Engineer: What surface does the binder cover on our target, the CCL2-like lectin domain-containing protein from Rhizoctonia solani?

The target sequence is: MIFTTDQPAEESAFQLDAGVYIIYNRVLSPTGQRLAMTFNETDEPITVTPLDPSSPNQRWVIENYEYDQQRATTLQHVKPQMNQELEAGWGESIVVLPAGDYVWGITKDGSAYTIKDGDKEISWSIHSAIQGSNVVPVQDATGEKQRWIFHQVDTALPF

The starting 64-residue minibinder is: VSKRERDAVRAFFEGASGNYRAIREALLELLRKYRGDPEMIAVIREGFQAAQRRYLRRLAEERR

The predicted pose of the binder on its target:
Amino acid sequence: MIFTTDQPAEESAFQLDAGVYIIYNRVLSPTGQRLAMTFNETDEPITVTPLDPSSPNQRWVIENYEYDQQRATTLQHVKPQMNQELEAGWGESIVVLPAGDYVWGITKDGSAYTIKDGDKEISWSIHSAIQGSNVVPVQDATGEKQRWIFHQVDTALPF
Amino acid sequence: VSKRERDAVRAFFEGASGNYRAIREALLELLRKYRGDPEMIAVIREGFQAAQRRYLRRLAEERR
């Protein structure tokens, strides 16, 4: 039996499956804590806080964008599980707003992901790996602060 | 802020719907300029949302 080195498989248009996730930055806090994206309030920044798997405000629903019942893009919504009428959108930082077709390109880079706008000109980042830091759009996509771990949680959604 | 300024912001977003970079850069600049003015922030966000929807529609059509 002969095994050849695989040719690269064609990648799915969506590199991250839709589902429910805890999302934390690749960079740890100064005390070694994982810093997870945290929903606060409508019109407020997404912040990072120490990972707490029991905290519902650290759970995010990733949902595929489907324009006119067609899958014409690889863009996805980022919605707080606690209130899925809201989603991550544009502000001076990344803020949670009433849903309005705010969608993002989530692209795999090794074991982590970058989160970018539709034209891939900015990336979601933190300025400092400190509890309470805002998630912010930056033009630099080369650093660990622009790298996020998506840990999928149980996605058995109630009907 | 004046009615003229609000109308100018609305007109900008209506005219810029085909250029996502311009729309995004304008949003961030305007949010910074009118920080602390919730009425103007609402106008800016409403205009941006409409322009973004038009951009996403066009993007979806181009990938077909």
């Amino acid at each position: 039996m002969i095994f050849t080195t695989d040719q690269p498989a064609e990648e799915s248009a969506f590199q991250l499956d839709a589902g429910v996730y805890i999302i934390y930055n690749r960079v740890l806090s100064p005390t070694g804590q994982r810093l997870a994206m945290t929903f606060n309030e409508t019109d407020e920044p997404i912040t990072v806080t120490p990972l707490d798997p029991s905290s519902p405000n650290q759970r995010w629903v990733i949902e595929n964008y489907e324009y006119d019942q067609q899958r014409a893009t690889t863009l996805q919504h980022v919605k707080p599980q606690m209130n899925q009428e809201l989603e991550a959108g544009w502000g001076e930082s990344i803020v949670v707003l009433p849903a309005g077709d705010y969608v993002w390109g989530i692209t795999k880079d090794g074991s982590a992901y970058t989160i970018k706008d539709g034209d891939k000109e900015i990336s979601w980042s933190i300025h400092s790996a400190i509890q309470g830091s805002n998630v912010v759009p930056v033009q630099d996509a080369t650093g660990e602060k622009q790298r996020w771990i998506f840990h999928q949680v149980d996605t058995a959604l109630p009907f | 802020v004046s009615k003229r300024e609000r109308d100018a912001v609305r007109a900008f977003f209506e005219g810029a719907s085909g250029n996502y970079r311009a729309i995004r850069e304008a949003l961030l600049e305007l949010l910074r300029k009118y920080r602390g003015d919730p009425e103007m922030i609402a106008v800016i966000r409403e205009g941006f949302q409409a322009a973004q929807r038009r951009y996403l529609r066009r993007l979806a059509e181009e990938r077909r």

Analyst: It comes to cover a patch of strands and loops bearing aromatic, aliphatic and acidic side chains, though the starting design has no reliable placement. All structures and binding effects here are computed predictions, not experimental findings.

Engineer: Does p.Arg45Met, in binder helix 3, disrupt association with the target?

Analyst: Yes, predicted association is disrupted, so the starting design stays. Methionine removes a positive charge, but neither version docks clearly enough for contacts to explain the loss.

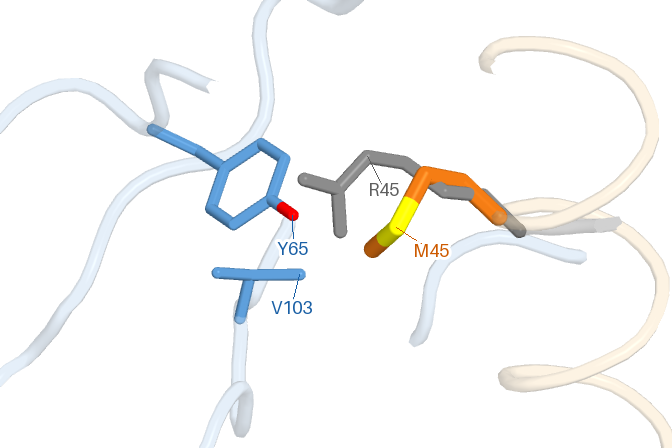
The p.Arg45Met site, old binder overlaid on the new pose, with the old side chain gray, the new one orange, and target Tyr65 and Val103 blue. These views use one predicted model apiece and draw its polar contacts as dashes; a bond that most other predictions lack is treated as absent in the text.

Engineer: True or false: the helix 3 variant p.Leu56Phe and the starting design bind about equally?

Analyst: True, in the prediction. The larger, aromatic side chain leaves the placement uncertain, and the variant is set aside.

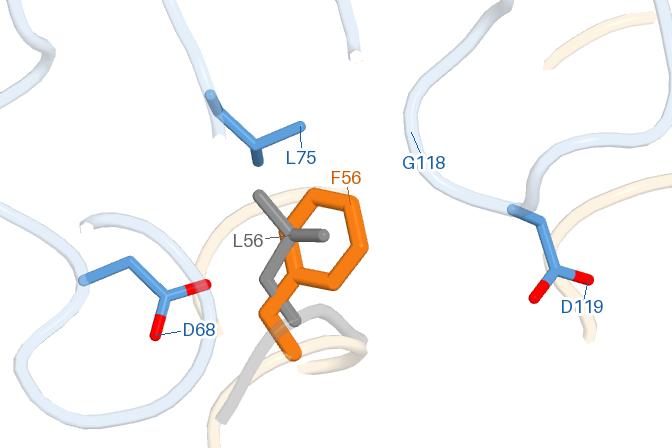
The p.Leu56Phe overlay, with target Asp68, Leu75, Gly118 and Asp119.

Engineer: Does p.Phe48Leu + p.Gln49Trp, also in helix 3, give the target a stronger partner?

Analyst: No, a weaker one is predicted. One position loses a ring and its neighbour gains a bulky one, but without a dependable pose neither can be blamed.

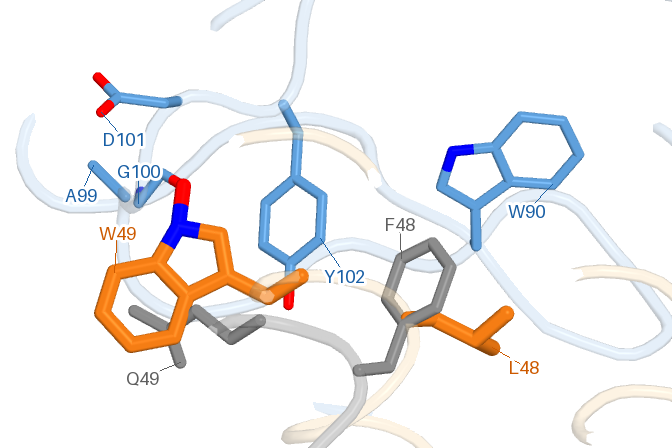
The p.Phe48Leu + p.Gln49Trp sites, with target Trp90, Asp101 and Tyr102.

Engineer: Does p.Leu31Arg + p.Leu56Phe, in helices 2 and 3, tighten or loosen the modelled complex? Neither leucine has trustworthy contacts.

Analyst: It tightens the modelled complex and becomes the best design so far. Binder Arg31 forms a salt bridge with target Asp43 and rests against target Leu97, while binder Phe56 nestles among target Tyr65, Thr73, Leu75 and Gly118. Since p.Leu56Phe alone is neutral, the new charge pair probably secures a pose in which the ring is useful.

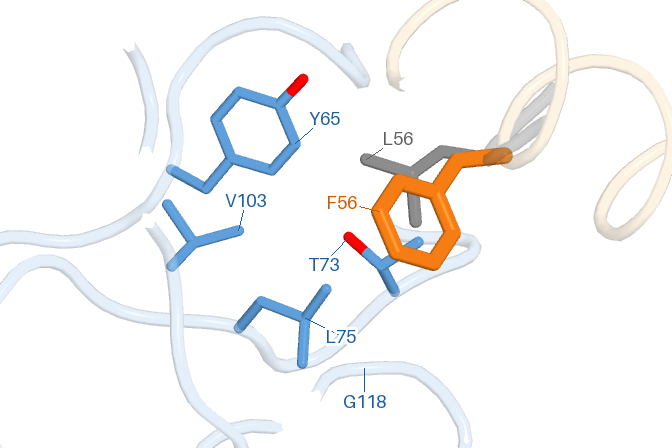
The p.Leu56Phe overlay, with target Tyr65, Thr73, Leu75 and Gly118.

Engineer: Binder Asp7, in helix 1, makes no lasting target contact. Does p.Asp7Glu improve or worsen binding?

Analyst: It improves predicted binding and is carried forward. The longer glutamate finds no consistent partner either, so contacts don't explain the gain.

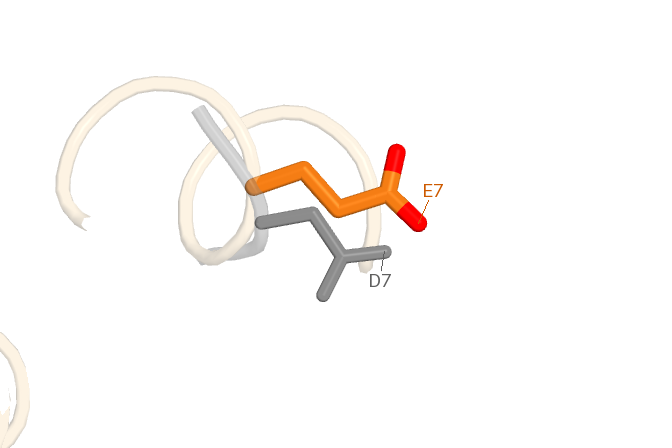
The p.Asp7Glu site, with no target residue near enough to draw.

Engineer: Binder Leu27, in helix 2, lies against target Trp90 and Tyr102. Predict how p.Leu27His affects complex formation.

Analyst: It is predicted to be strongly disfavoured, and the binder loses its defined placement. Polar histidine probably suits that aromatic surface poorly.

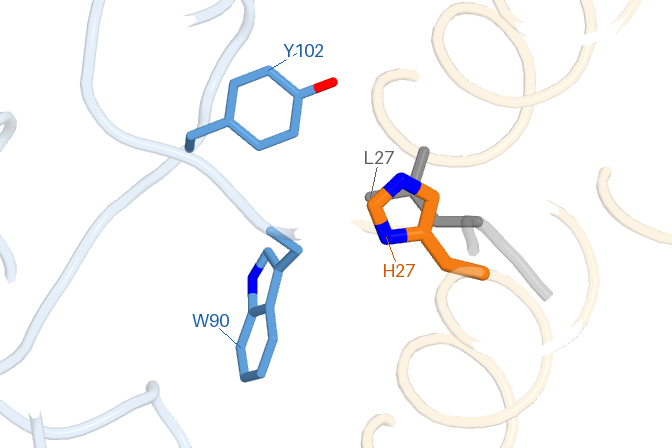
The p.Leu27His site, with target Trp90 and Tyr102.

Engineer: Binder Tyr55, in helix 3, hydrogen-bonds to target Asp119. Does p.Tyr55Ile disrupt association?

Analyst: Yes, severely in the model, leaving no reliable pose. Isoleucine has no hydroxyl to offer the carboxylate, which may be why.

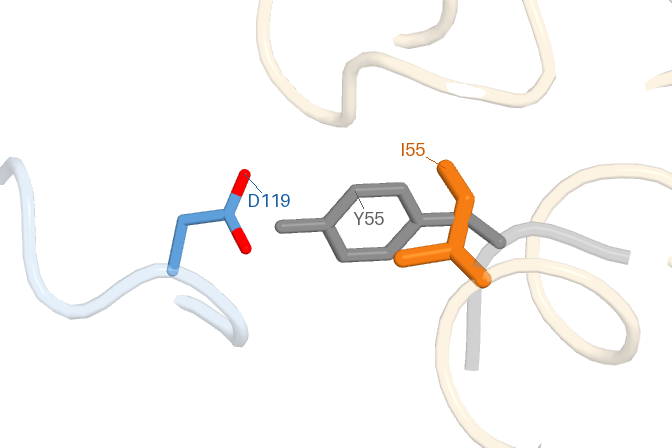
The p.Tyr55Ile site, with target Asp119.

Engineer: Binder Arg24, in helix 2, leans on target Trp90 and pairs with target Glu121. True or false: p.Arg24Phe binds about as well as the best design so far?

Analyst: False; predicted binding is far worse, and the docking becomes uncertain. A phenyl ring could in principle meet the tryptophan, so the lost salt bridge is the likelier cause.

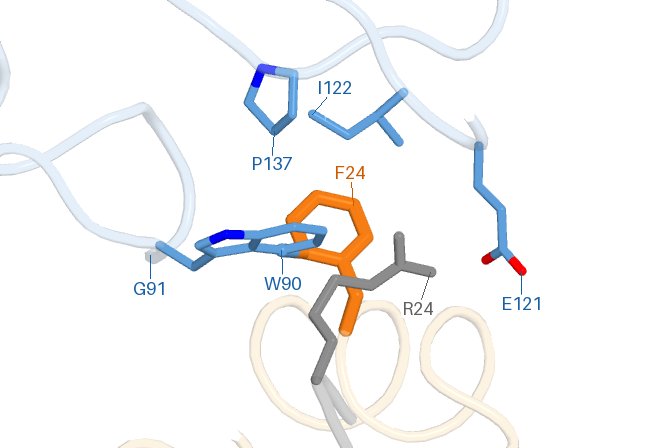
The p.Arg24Phe site, with target Trp90, Gly91 and Glu121.

Engineer: Binder Arg31 bridges to target Asp43 and touches target Leu97. Does p.Arg31Val make a stronger partner?

Analyst: No, a much weaker one is expected, with no settled pose. Like the original leucine, valine cannot pair with aspartate, suggesting that hydrophobicity alone is insufficient here.

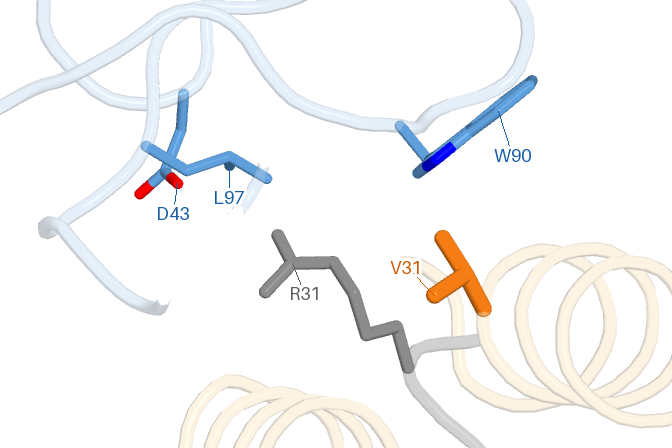
The p.Arg31Val site, with target Asp43, Trp90 and Leu97.

Engineer: Binder Arg21, in helix 2, lies along target Glu121 and forms a salt bridge with it. Does p.Arg21Ala tighten or loosen the complex?

Analyst: It loosens the modelled complex greatly. Alanine only grazes that glutamate, apparently lacking both the reach and the charge required.

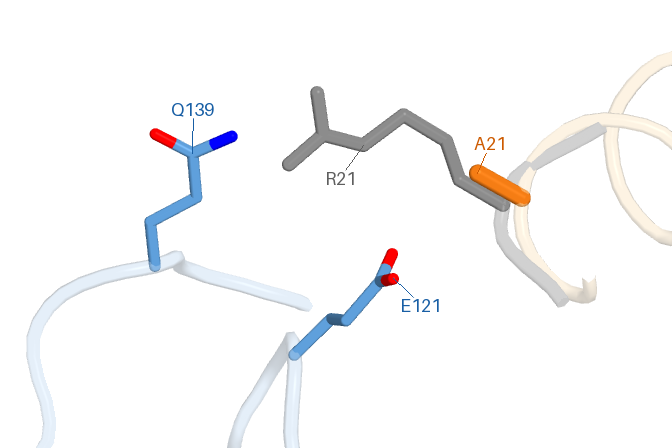
The p.Arg21Ala site, with target Glu121 and Gln139.

Engineer: In binder helix 3, Phe48 meets target Tyr102 and Arg53 pairs with target Asp101. What do you predict for p.Phe48Ile + p.Arg53Lys?

Analyst: Complex formation is predicted to be heavily disfavoured, with no convincing placement. Lost aromatic packing or lysine's shorter reach could be responsible; this variant cannot separate them.

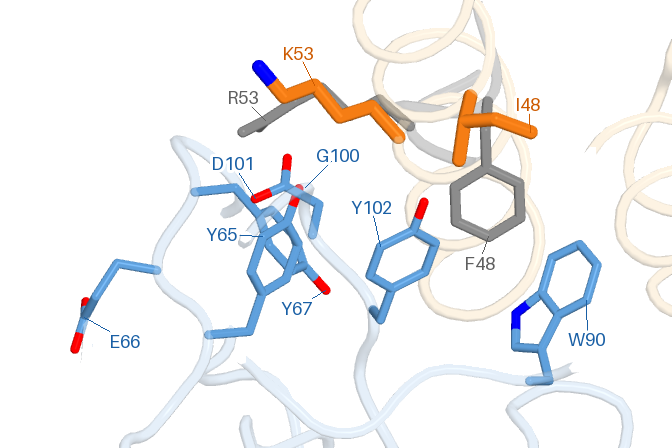
The p.Phe48Ile + p.Arg53Lys sites, with target Tyr67, Trp90, Asp101 and Tyr102.

Engineer: Binder Arg31 engages target Asp43 and Leu97. Binder Phe56 contacts target Tyr65, Tyr67, Leu75 and Gly118, with a backbone hydrogen bond to Tyr67. Does p.Arg31Leu + p.Phe56Leu disrupt association?

Analyst: Yes, predicted association suffers badly. Restoring both leucines brings back the starting design's uncertain placement, plausibly because the salt bridge and ring packing vanish together.

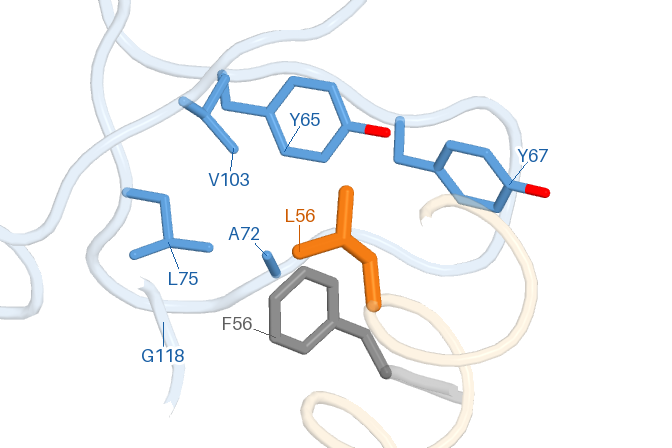
The p.Phe56Leu site, with target Tyr65, Tyr67, Leu75 and Gly118.

Engineer: Binder Ile41, in helix 3, has no persistent target contact. Does p.Ile41Gln improve or worsen binding?

Analyst: It improves computed binding and joins the best design so far. Glutamine makes no stable contact either, but binder Arg31 gains a hydrogen bond to the backbone of target Trp90. The benefit may therefore be indirect.

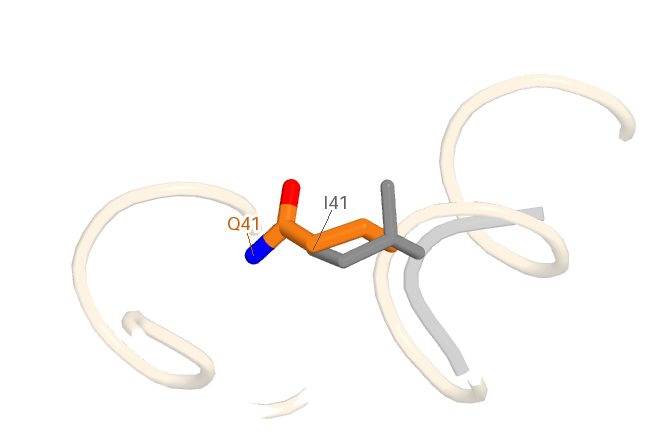
The p.Ile41Gln site, with no target residue near enough to draw.

Engineer: Binder Phe56 now sits against target Tyr65, Tyr67 and Leu75, keeping its backbone hydrogen bond. True or false: p.Phe56Leu alone leaves binding about equal?

Analyst: False; predicted binding is far worse. Leucine still reaches target Tyr65 and Leu75 but loses both interactions with Tyr67, although binder Tyr55 regains a hydrogen bond to target Asp119. The ring, neutral in the starting design, seems to matter once the binder is anchored.

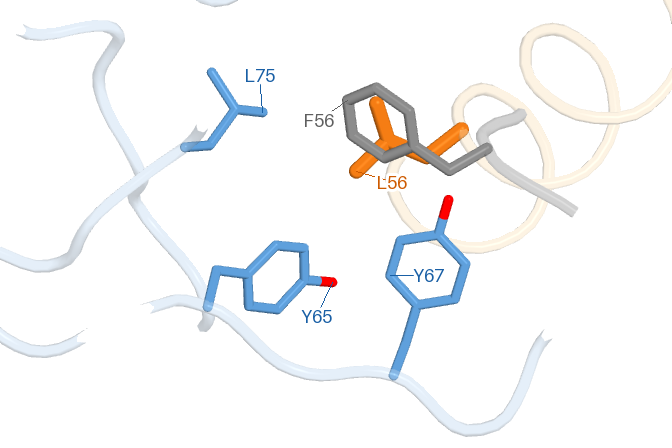
The p.Phe56Leu site, with target Tyr65, Tyr67 and Leu75.

Engineer: Binder Gln52, in helix 3, hydrogen-bonds to the backbone of target Asp101. Would p.Gln52Arg give the target a stronger partner?

Analyst: No, a far weaker one in the model, without a clear pose. Despite the nearby acid, arginine may be too long for a spot where glutamine meets the backbone.

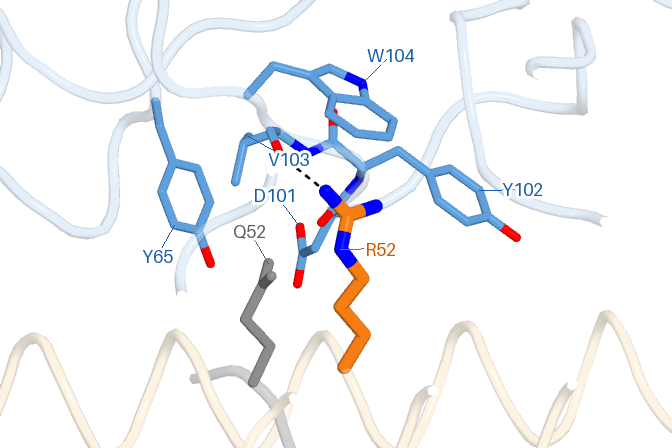
The p.Gln52Arg site, with target Tyr65, Asp101 and Tyr102.

Engineer: Binder Gln49, one helical turn earlier, touches target Gly100 and Asp101. Does p.Gln49Arg tighten or loosen the complex?

Analyst: It tightens the modelled complex and is kept. Arginine preserves those contacts, adding a salt bridge to target Asp101 and a hydrogen bond to the backbone of target Ala99. From this position, its length and charge appear to fit the loop.

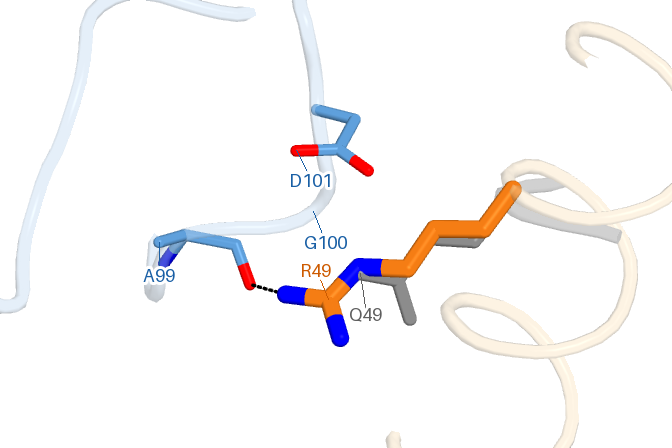
The p.Gln49Arg site, with target Ala99, Gly100 and Asp101.

Engineer: Binder Leu27 still rests on target Trp90 and Tyr102. Does p.Leu27Ile improve or worsen binding?

Analyst: It worsens predicted binding, so leucine stays. Isoleucine touches the same rings, while binder Phe48 picks up target Trp90 and binder Arg53 pairs with target Asp101. However, binder Phe56 and Arg57 lose their hold on target Tyr67. Branching nearer the backbone may shift how the binder sits.

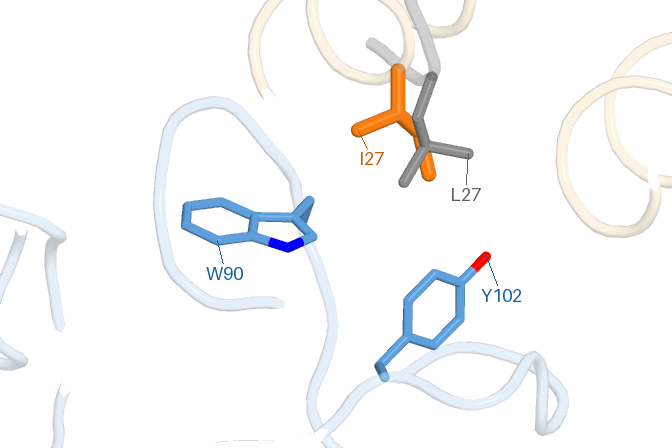
The p.Leu27Ile site, with target Trp90 and Tyr102.

Engineer: Which design is best overall?

Analyst: The one carrying p.Asp7Glu + p.Leu31Arg + p.Ile41Gln + p.Gln49Arg + p.Leu56Phe. It is predicted to bind far better than the start, through a confidently modelled interface on helices 2 and 3.

Its sequence is: VSKREREAVRAFFEGASGNYRAIREALLELRRKYRGDPEMQAVIREGFRAAQRRYFRRLAEERR

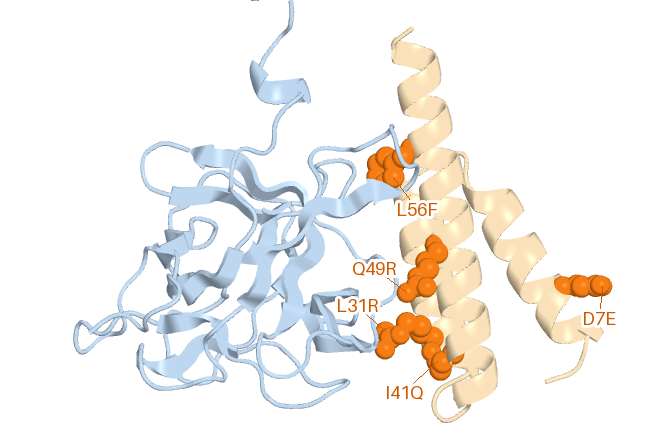
The whole final complex, target pale blue and binder pale orange, with side chains that differ from the start as orange spheres.

Engineer: So what does this target want from a binder?

Analyst: The predictions favour hydrophobic packing supported by well-placed positive charges. Binder Leu27 covers target Trp90 and Tyr102, binder Phe48 also meets Tyr102, and binder Phe56 supplies a ring for target Tyr65, Tyr67 and Leu75. Binder arginines at 21 and 24 pair with target Glu121, at 31 with target Asp43, and at 49 with target Asp101. Binder Gln52 and Tyr55 add hydrogen bonds, while Glu7 and Gln41 are favoured without lasting contacts of their own.

The predictions argue against trading the binder's salt bridges for nonpolar side chains, removing the ring at 55 or 56, or putting histidine or even isoleucine at 27. Positive charge also needs the right position: beside the same acidic target loop, arginine is favoured at binder position 49 and strongly disfavoured at 52.